User: The target is maltose O-acetyltransferase from Bacteroidales: MGRNCQISWRAVIDRANPKGIHIGDNTRIALEALIIAHDYSRGTHMWCDTYIGHHCVIGGRAIILPGVTLGNHVFVGAGSVVTKSFPDNCLIAGNPARIIRTGIEISDKTQIIKSGELIKNRASVQ

The starting binder is a nanobody: EVQLVESGGGLVQPGGSLRLSCAASGFTFSSYIMSWVRQAPGKGLEWIGRILGSGITKYNPSLKSLVTISRDNSKNTLYLQMNSLRAEDTATYYCAREDPESDEDGVDGLDYWGQGTTVTVSS

Where do they meet?

Model: Mostly on the target's K84 to D88 loop and a neighboring patch around Y51, T69 and G71. Binder I33, in CDR1, rests against target F86 and P87. In CDR2, R50 hydrogen-bonds to target S85, G53 and S54 bond to target D88, and L52, I56 and K58 cover the patch. CDR3 runs past target K84. Numbering is sequential along each chain, without an antibody scheme. All structures and binding effects here are computed, and none is tested experimentally.

User: Would S31Y be worth keeping in the binder?

Model: No, predicted binding declines. S31, in CDR1, only grazes target P87. With the larger tyrosine there is no reliable bound pose, so contacts don't explain the loss.

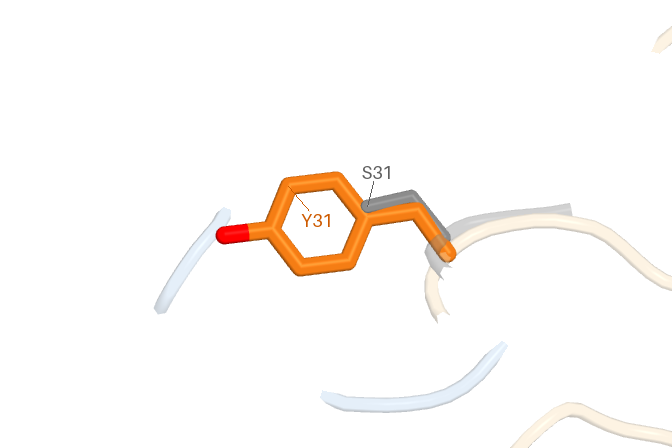
S31Y, with the old side chain gray and the new one orange; target residues, blue in close-ups, are too distant to appear here. In every panel, a dashed line is a polar contact in that particular model; a bond that most other predictions lack is treated as absent in the text.

User: Suppose S54K, P100L, E101Q and E104D go in. What happens to binding?

Model: It is predicted to decrease sharply. Binder S54 bonds to target D88, and P100's backbone to target K84, while both glutamates make only light contact. The variant has no dependable pose, and no single substitution can be blamed.

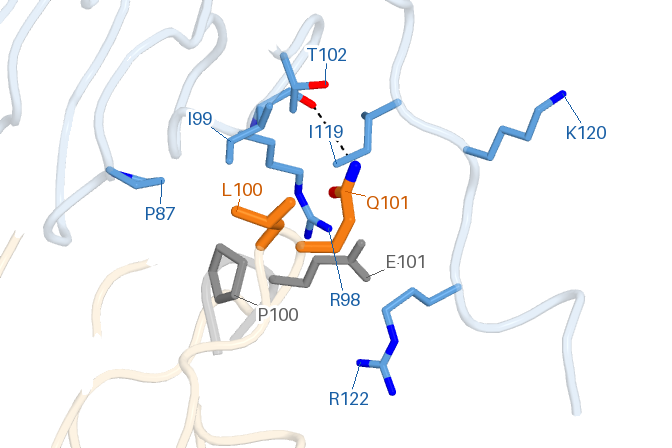
P100L and E101Q, with target P87, R98, I99 and R122.

User: How do S54H, D99Q, S102Y and D103Y look?

Model: Poor; modeled binding deteriorates badly, and the placement becomes uncertain. Binder D99 and S102 merely brush target K84. Replacing the serine that bonds to target D88 and the aspartate that pairs with target R98 may matter more.

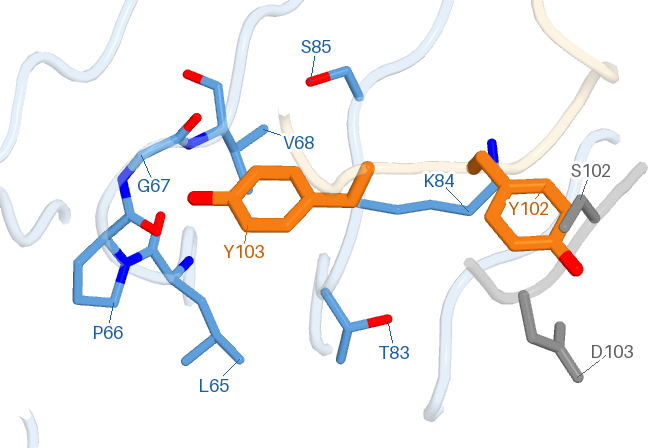
D103Y and S102Y laid onto the earlier pose, with target T83, K84 and S85.

User: Can I order S31R, K58R, Y59R and D103I without worrying about losing binding?

Model: Yes, binding is predicted to improve, and all four enter the working design. Binder K58 lay against target Y51 and bonded to the target backbone at D49 and G67. R58 instead bonds to Y51 and packs against both Y51 and T69, a surface that may suit arginine's flat, hydrogen-donating tip.

Binder R31 and I103 touch the target only lightly, and R59 has no steady contact. The salt bridge to target R98 and binder P100's bond to target K84 both disappear. This trial can't assign the gain to one substitution.

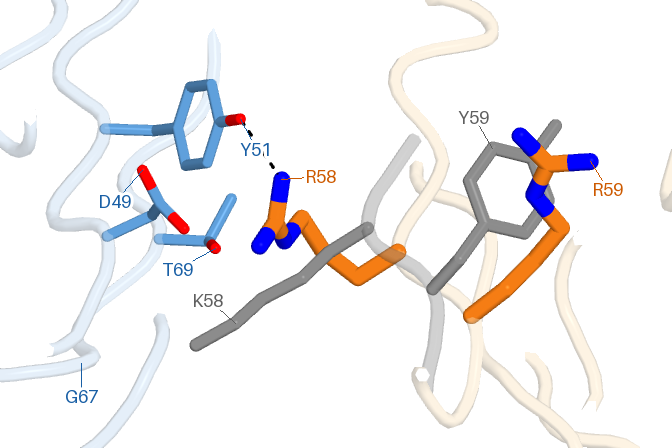
K58R and Y59R, with target D49, Y51, G67 and T69.

User: True or false: R31S, L52F, R58K and I103N would cost some binding.

Model: True, much of the predicted binding is lost, with no trustworthy pose. Binder L52 and R58 both lean on target T69, so a bulky ring and the return to lysine could disturb the same patch.

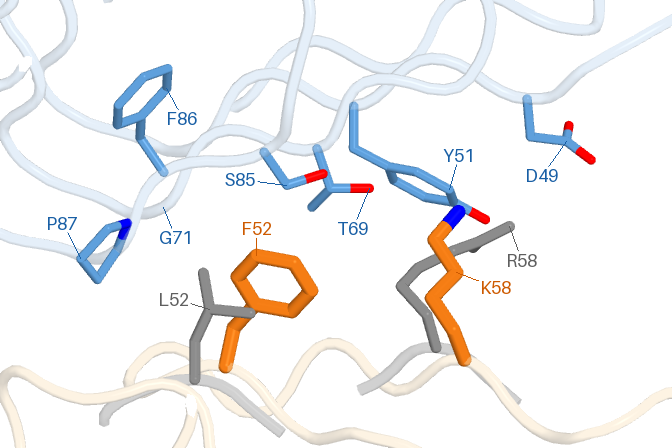
L52F and R58K, with target Y51, T69 and G71.

User: What happens to affinity with R31D, L52F, R58K and I103A?

Model: Predicted affinity falls steeply, and the pose is again unresolved. Different residues at the lightly touching binder positions 31 and 103 don't rescue L52F and R58K, which casts suspicion on that pair.

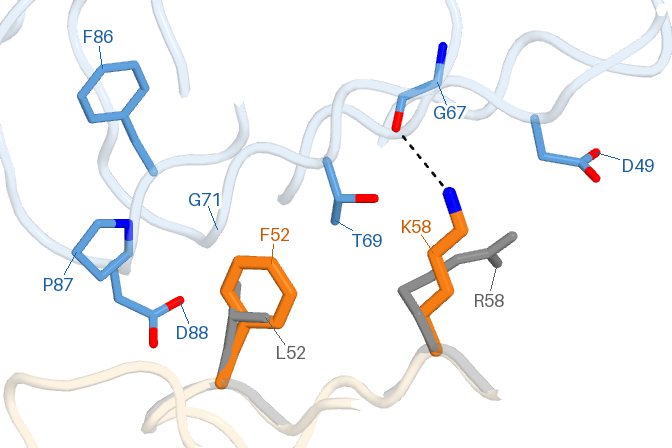
L52F and R58K, with target D49, T69 and P87.

User: If D105M were adopted, would it be worth keeping?

Model: No, computed binding declines. In the working design, CDR3's D105 has no steady contact. Methionine packs against target T83 and K84, and binder L52 reaches target P87. However, binder R50 loses its bond to target S85, and binder G53 its bond to target D88. The added packing apparently doesn't repay those losses.

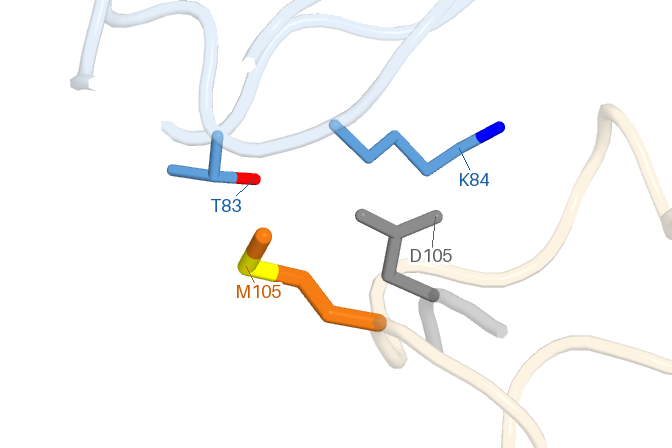
D105M, with target T83 and K84.

User: Say I introduce I33S, L52S, G53H and R58K. What happens?

Model: Expected binding decreases greatly, and no clear pose emerges. The serines remove hydrophobic side chains from target F86, P87 and T69. Histidine may crowd the backbone that bonds to target D88, while lysine replaces the arginine on target Y51. Any of these could contribute.

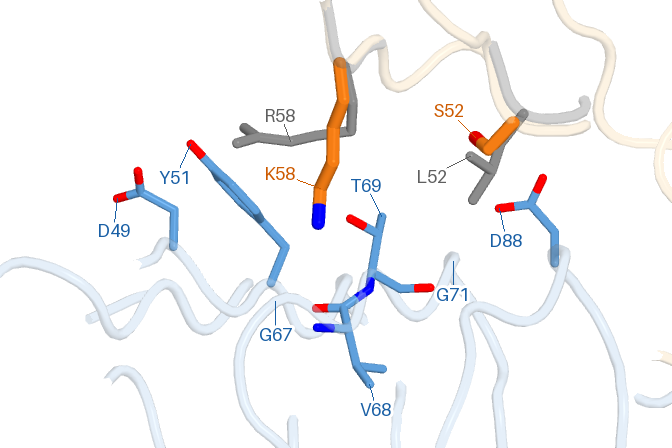
L52S and R58K laid onto the earlier pose, with target Y51, T69 and G71.

User: How do R50L, S54D, R58Y and S102Q look for binding?

Model: Poor; predicted binding deteriorates severely, without a credible pose. The side chains bonding to target S85, D88 and Y51 all change together. Leucine's side chain cannot hydrogen-bond, and aspartate at binder position 54 might repel target D88.

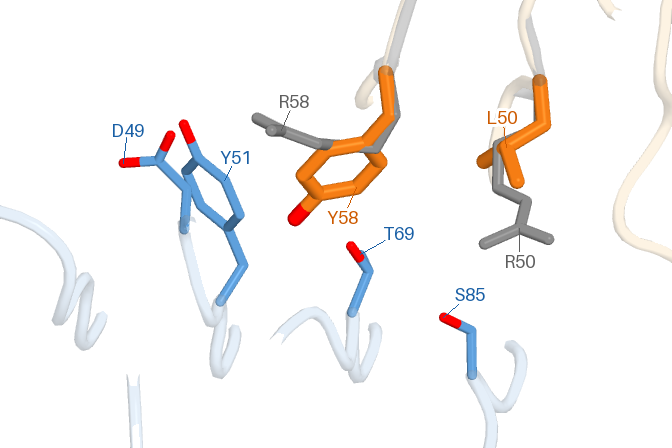
R58Y and R50L laid onto the earlier pose, with target Y51, T69 and S85.

User: Can I order I33N without risking binding?

Model: No, binding is expected to drop a long way. Binder I33 covers target F86 and P87, both nonpolar. Asparagine is similar in size but polar, and gives no reliable pose. Since it is the only substitution, this suggests that the position needs hydrophobic packing.

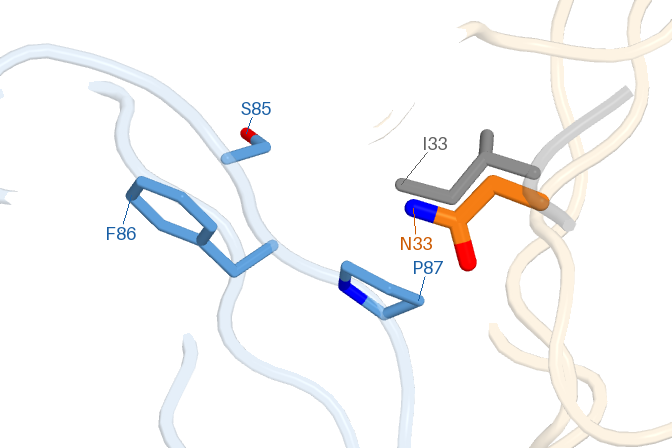
I33N, with target S85, F86 and P87.

User: True or false: R31K, L52N, P100M and S102N would weaken binding.

Model: True, the modeled loss is large and the pose uncertain. Binder L52, against target T69, has the only substantial contact among these four. Making it polar may hurt, as might removing the proline that constrains CDR3.

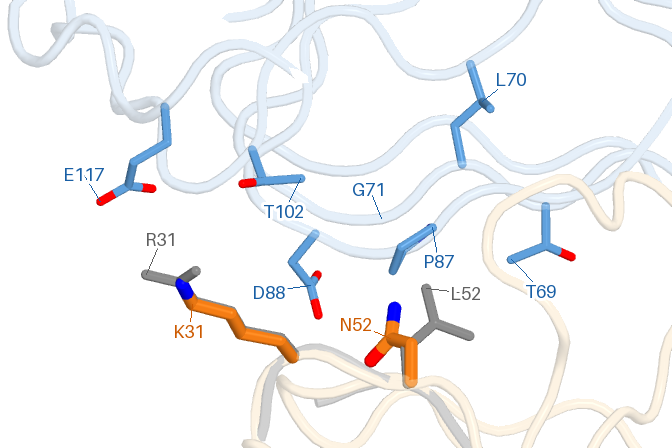
L52N and R31K laid onto the earlier pose, with target T69, P87 and T102.

User: What happens to affinity with I33D, R50N, G53K and S102Q?

Model: It falls heavily in the prediction, with no settled placement. Aspartate would put a charge against target F86 and P87, asparagine may be too short to reach target S85, and lysine adds bulk near target D88. Their effects can't be separated.

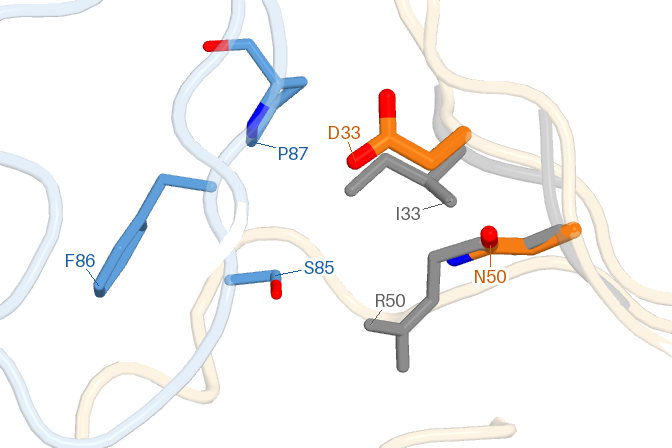
I33D and R50N laid onto the earlier pose, with target S85, F86 and P87.

User: Would R31D, L52F, R58K and E101S be worth adopting?

Model: No, predicted binding declines steeply, and the pose is unreliable. L52F and R58K again alter the residues on target T69. E101S also removes the charge behind the working design's salt bridges to target R98 and R122.

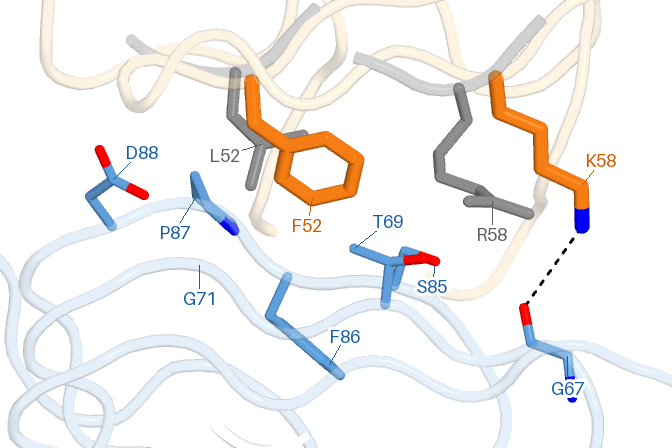
L52F and R58K, with target T69, G71 and P87.

User: If I introduce S54F alone, what happens to binding?

Model: Computed binding decreases sharply. Binder S54 holds target D88 through both backbone and hydroxyl. Phenylalanine has no hydroxyl and yields no convincing pose. A need for a small hydrogen-bond donor would also fit the earlier trials containing lysine, histidine or aspartate here.

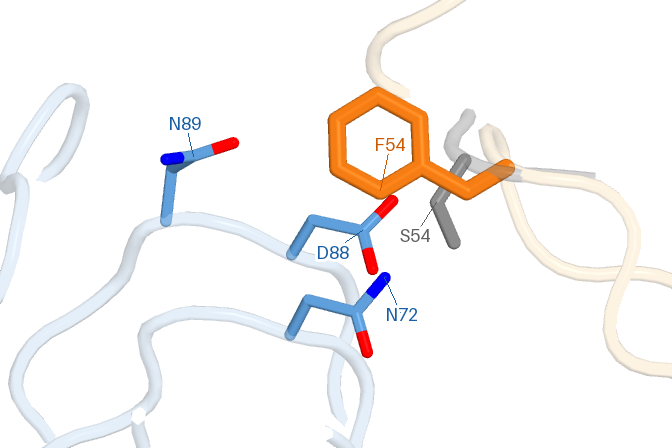
S54F, with target N72, D88 and N89.

User: How does E98W look?

Model: Promising: predicted binding improves greatly, and W98 joins the working design. Binder E98, in CDR3, had no steady contact. Tryptophan packs against target K84, F86, P87 and I99 and hydrogen-bonds to the backbone of target S85. The backbones of binder D99, P100 and S102 also gain bonds to target K84. The indole seems to suit this spot by covering a broad nonpolar surface while offering a hydrogen-bond donor, and it may help seat the rest of CDR3.

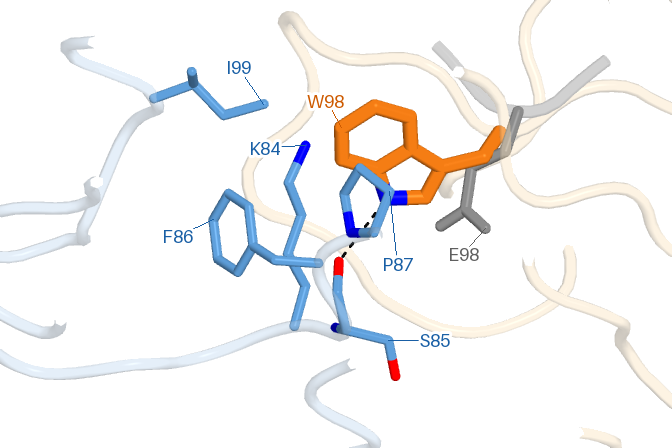
E98W, with target K84, S85, F86, P87 and I99.

User: Can I order R31Q, R50T, L52V and S102Y without losing binding?

Model: No, expect a large drop, with no dependable pose in the prediction. Binder R50 now bonds to target T69 and S85, and binder L52 lies against target T69 and P87. The shorter threonine and valine may not reach them, though the other substitutions could also contribute.

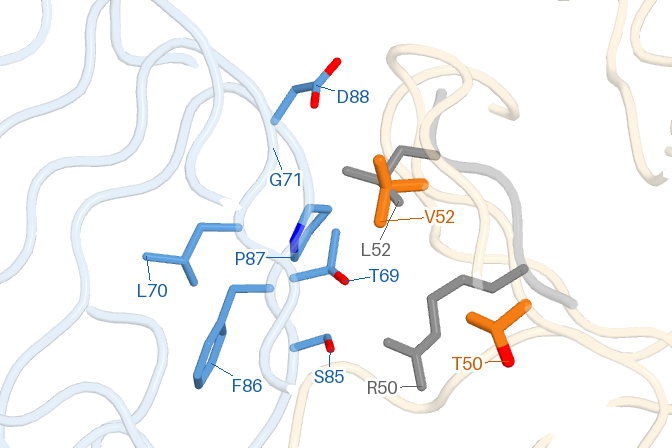
L52V and R50T, with target T69, S85 and P87.

User: True or false: R58K alone would cost some binding.

Model: True, the predicted loss is large. Binder R58 rests on target Y51 and T69, and lysine gives no reliable pose despite keeping the charge. Arginine's shape therefore seems important. This may partly explain the earlier losses involving R58K, although the starting design does dock with lysine here.

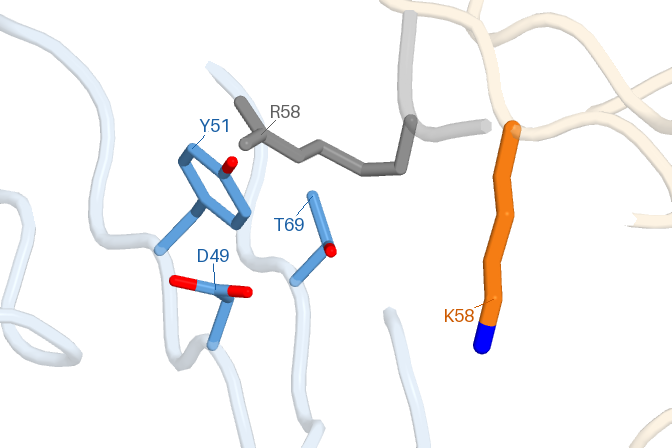
R58K, with target D49, Y51 and T69.

User: Which design comes out best overall?

Model: The one carrying S31R, K58R, Y59R, E98W and D103I: EVQLVESGGGLVQPGGSLRLSCAASGFTFSRYIMSWVRQAPGKGLEWIGRILGSGITRRNPSLKSLVTISRDNSKNTLYLQMNSLRAEDTATYYCARWDPESIEDGVDGLDYWGQGTTVTVSS

Its predicted binding is far better than the start's, with moderate confidence in the modeled interface.

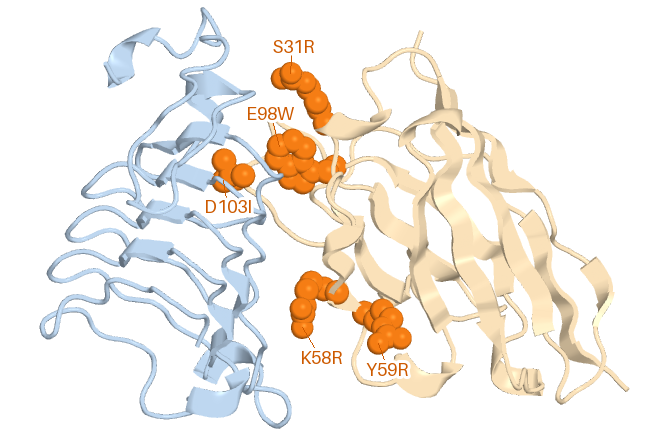
The whole final complex, with the target pale blue, the binder pale orange and the side chains that differ from the start as orange spheres.

User: What does this target want from a binder?

Model: The predictions favor hydrophobic cover over target F86 and P87, from isoleucine at binder position 33 and tryptophan at 98. They also favor a small donor, serine, at binder position 54 facing target D88, and arginine at 58 against target Y51 and T69. Single substitutions support each of these choices.

Binder R50 and L52 appear to supply a long donor and aliphatic packing around target T69, but they only change in groups, so that evidence is weaker. In CDR3, the best model has backbone bonds to target K84 and T83, E101 paired with target R122, and D105 bonded to target S85.

The predictions argue against polar residues at binder position 33, bulk at 54, lysine at 58, and methionine at 105, where extra packing comes with lost hydrogen bonds elsewhere.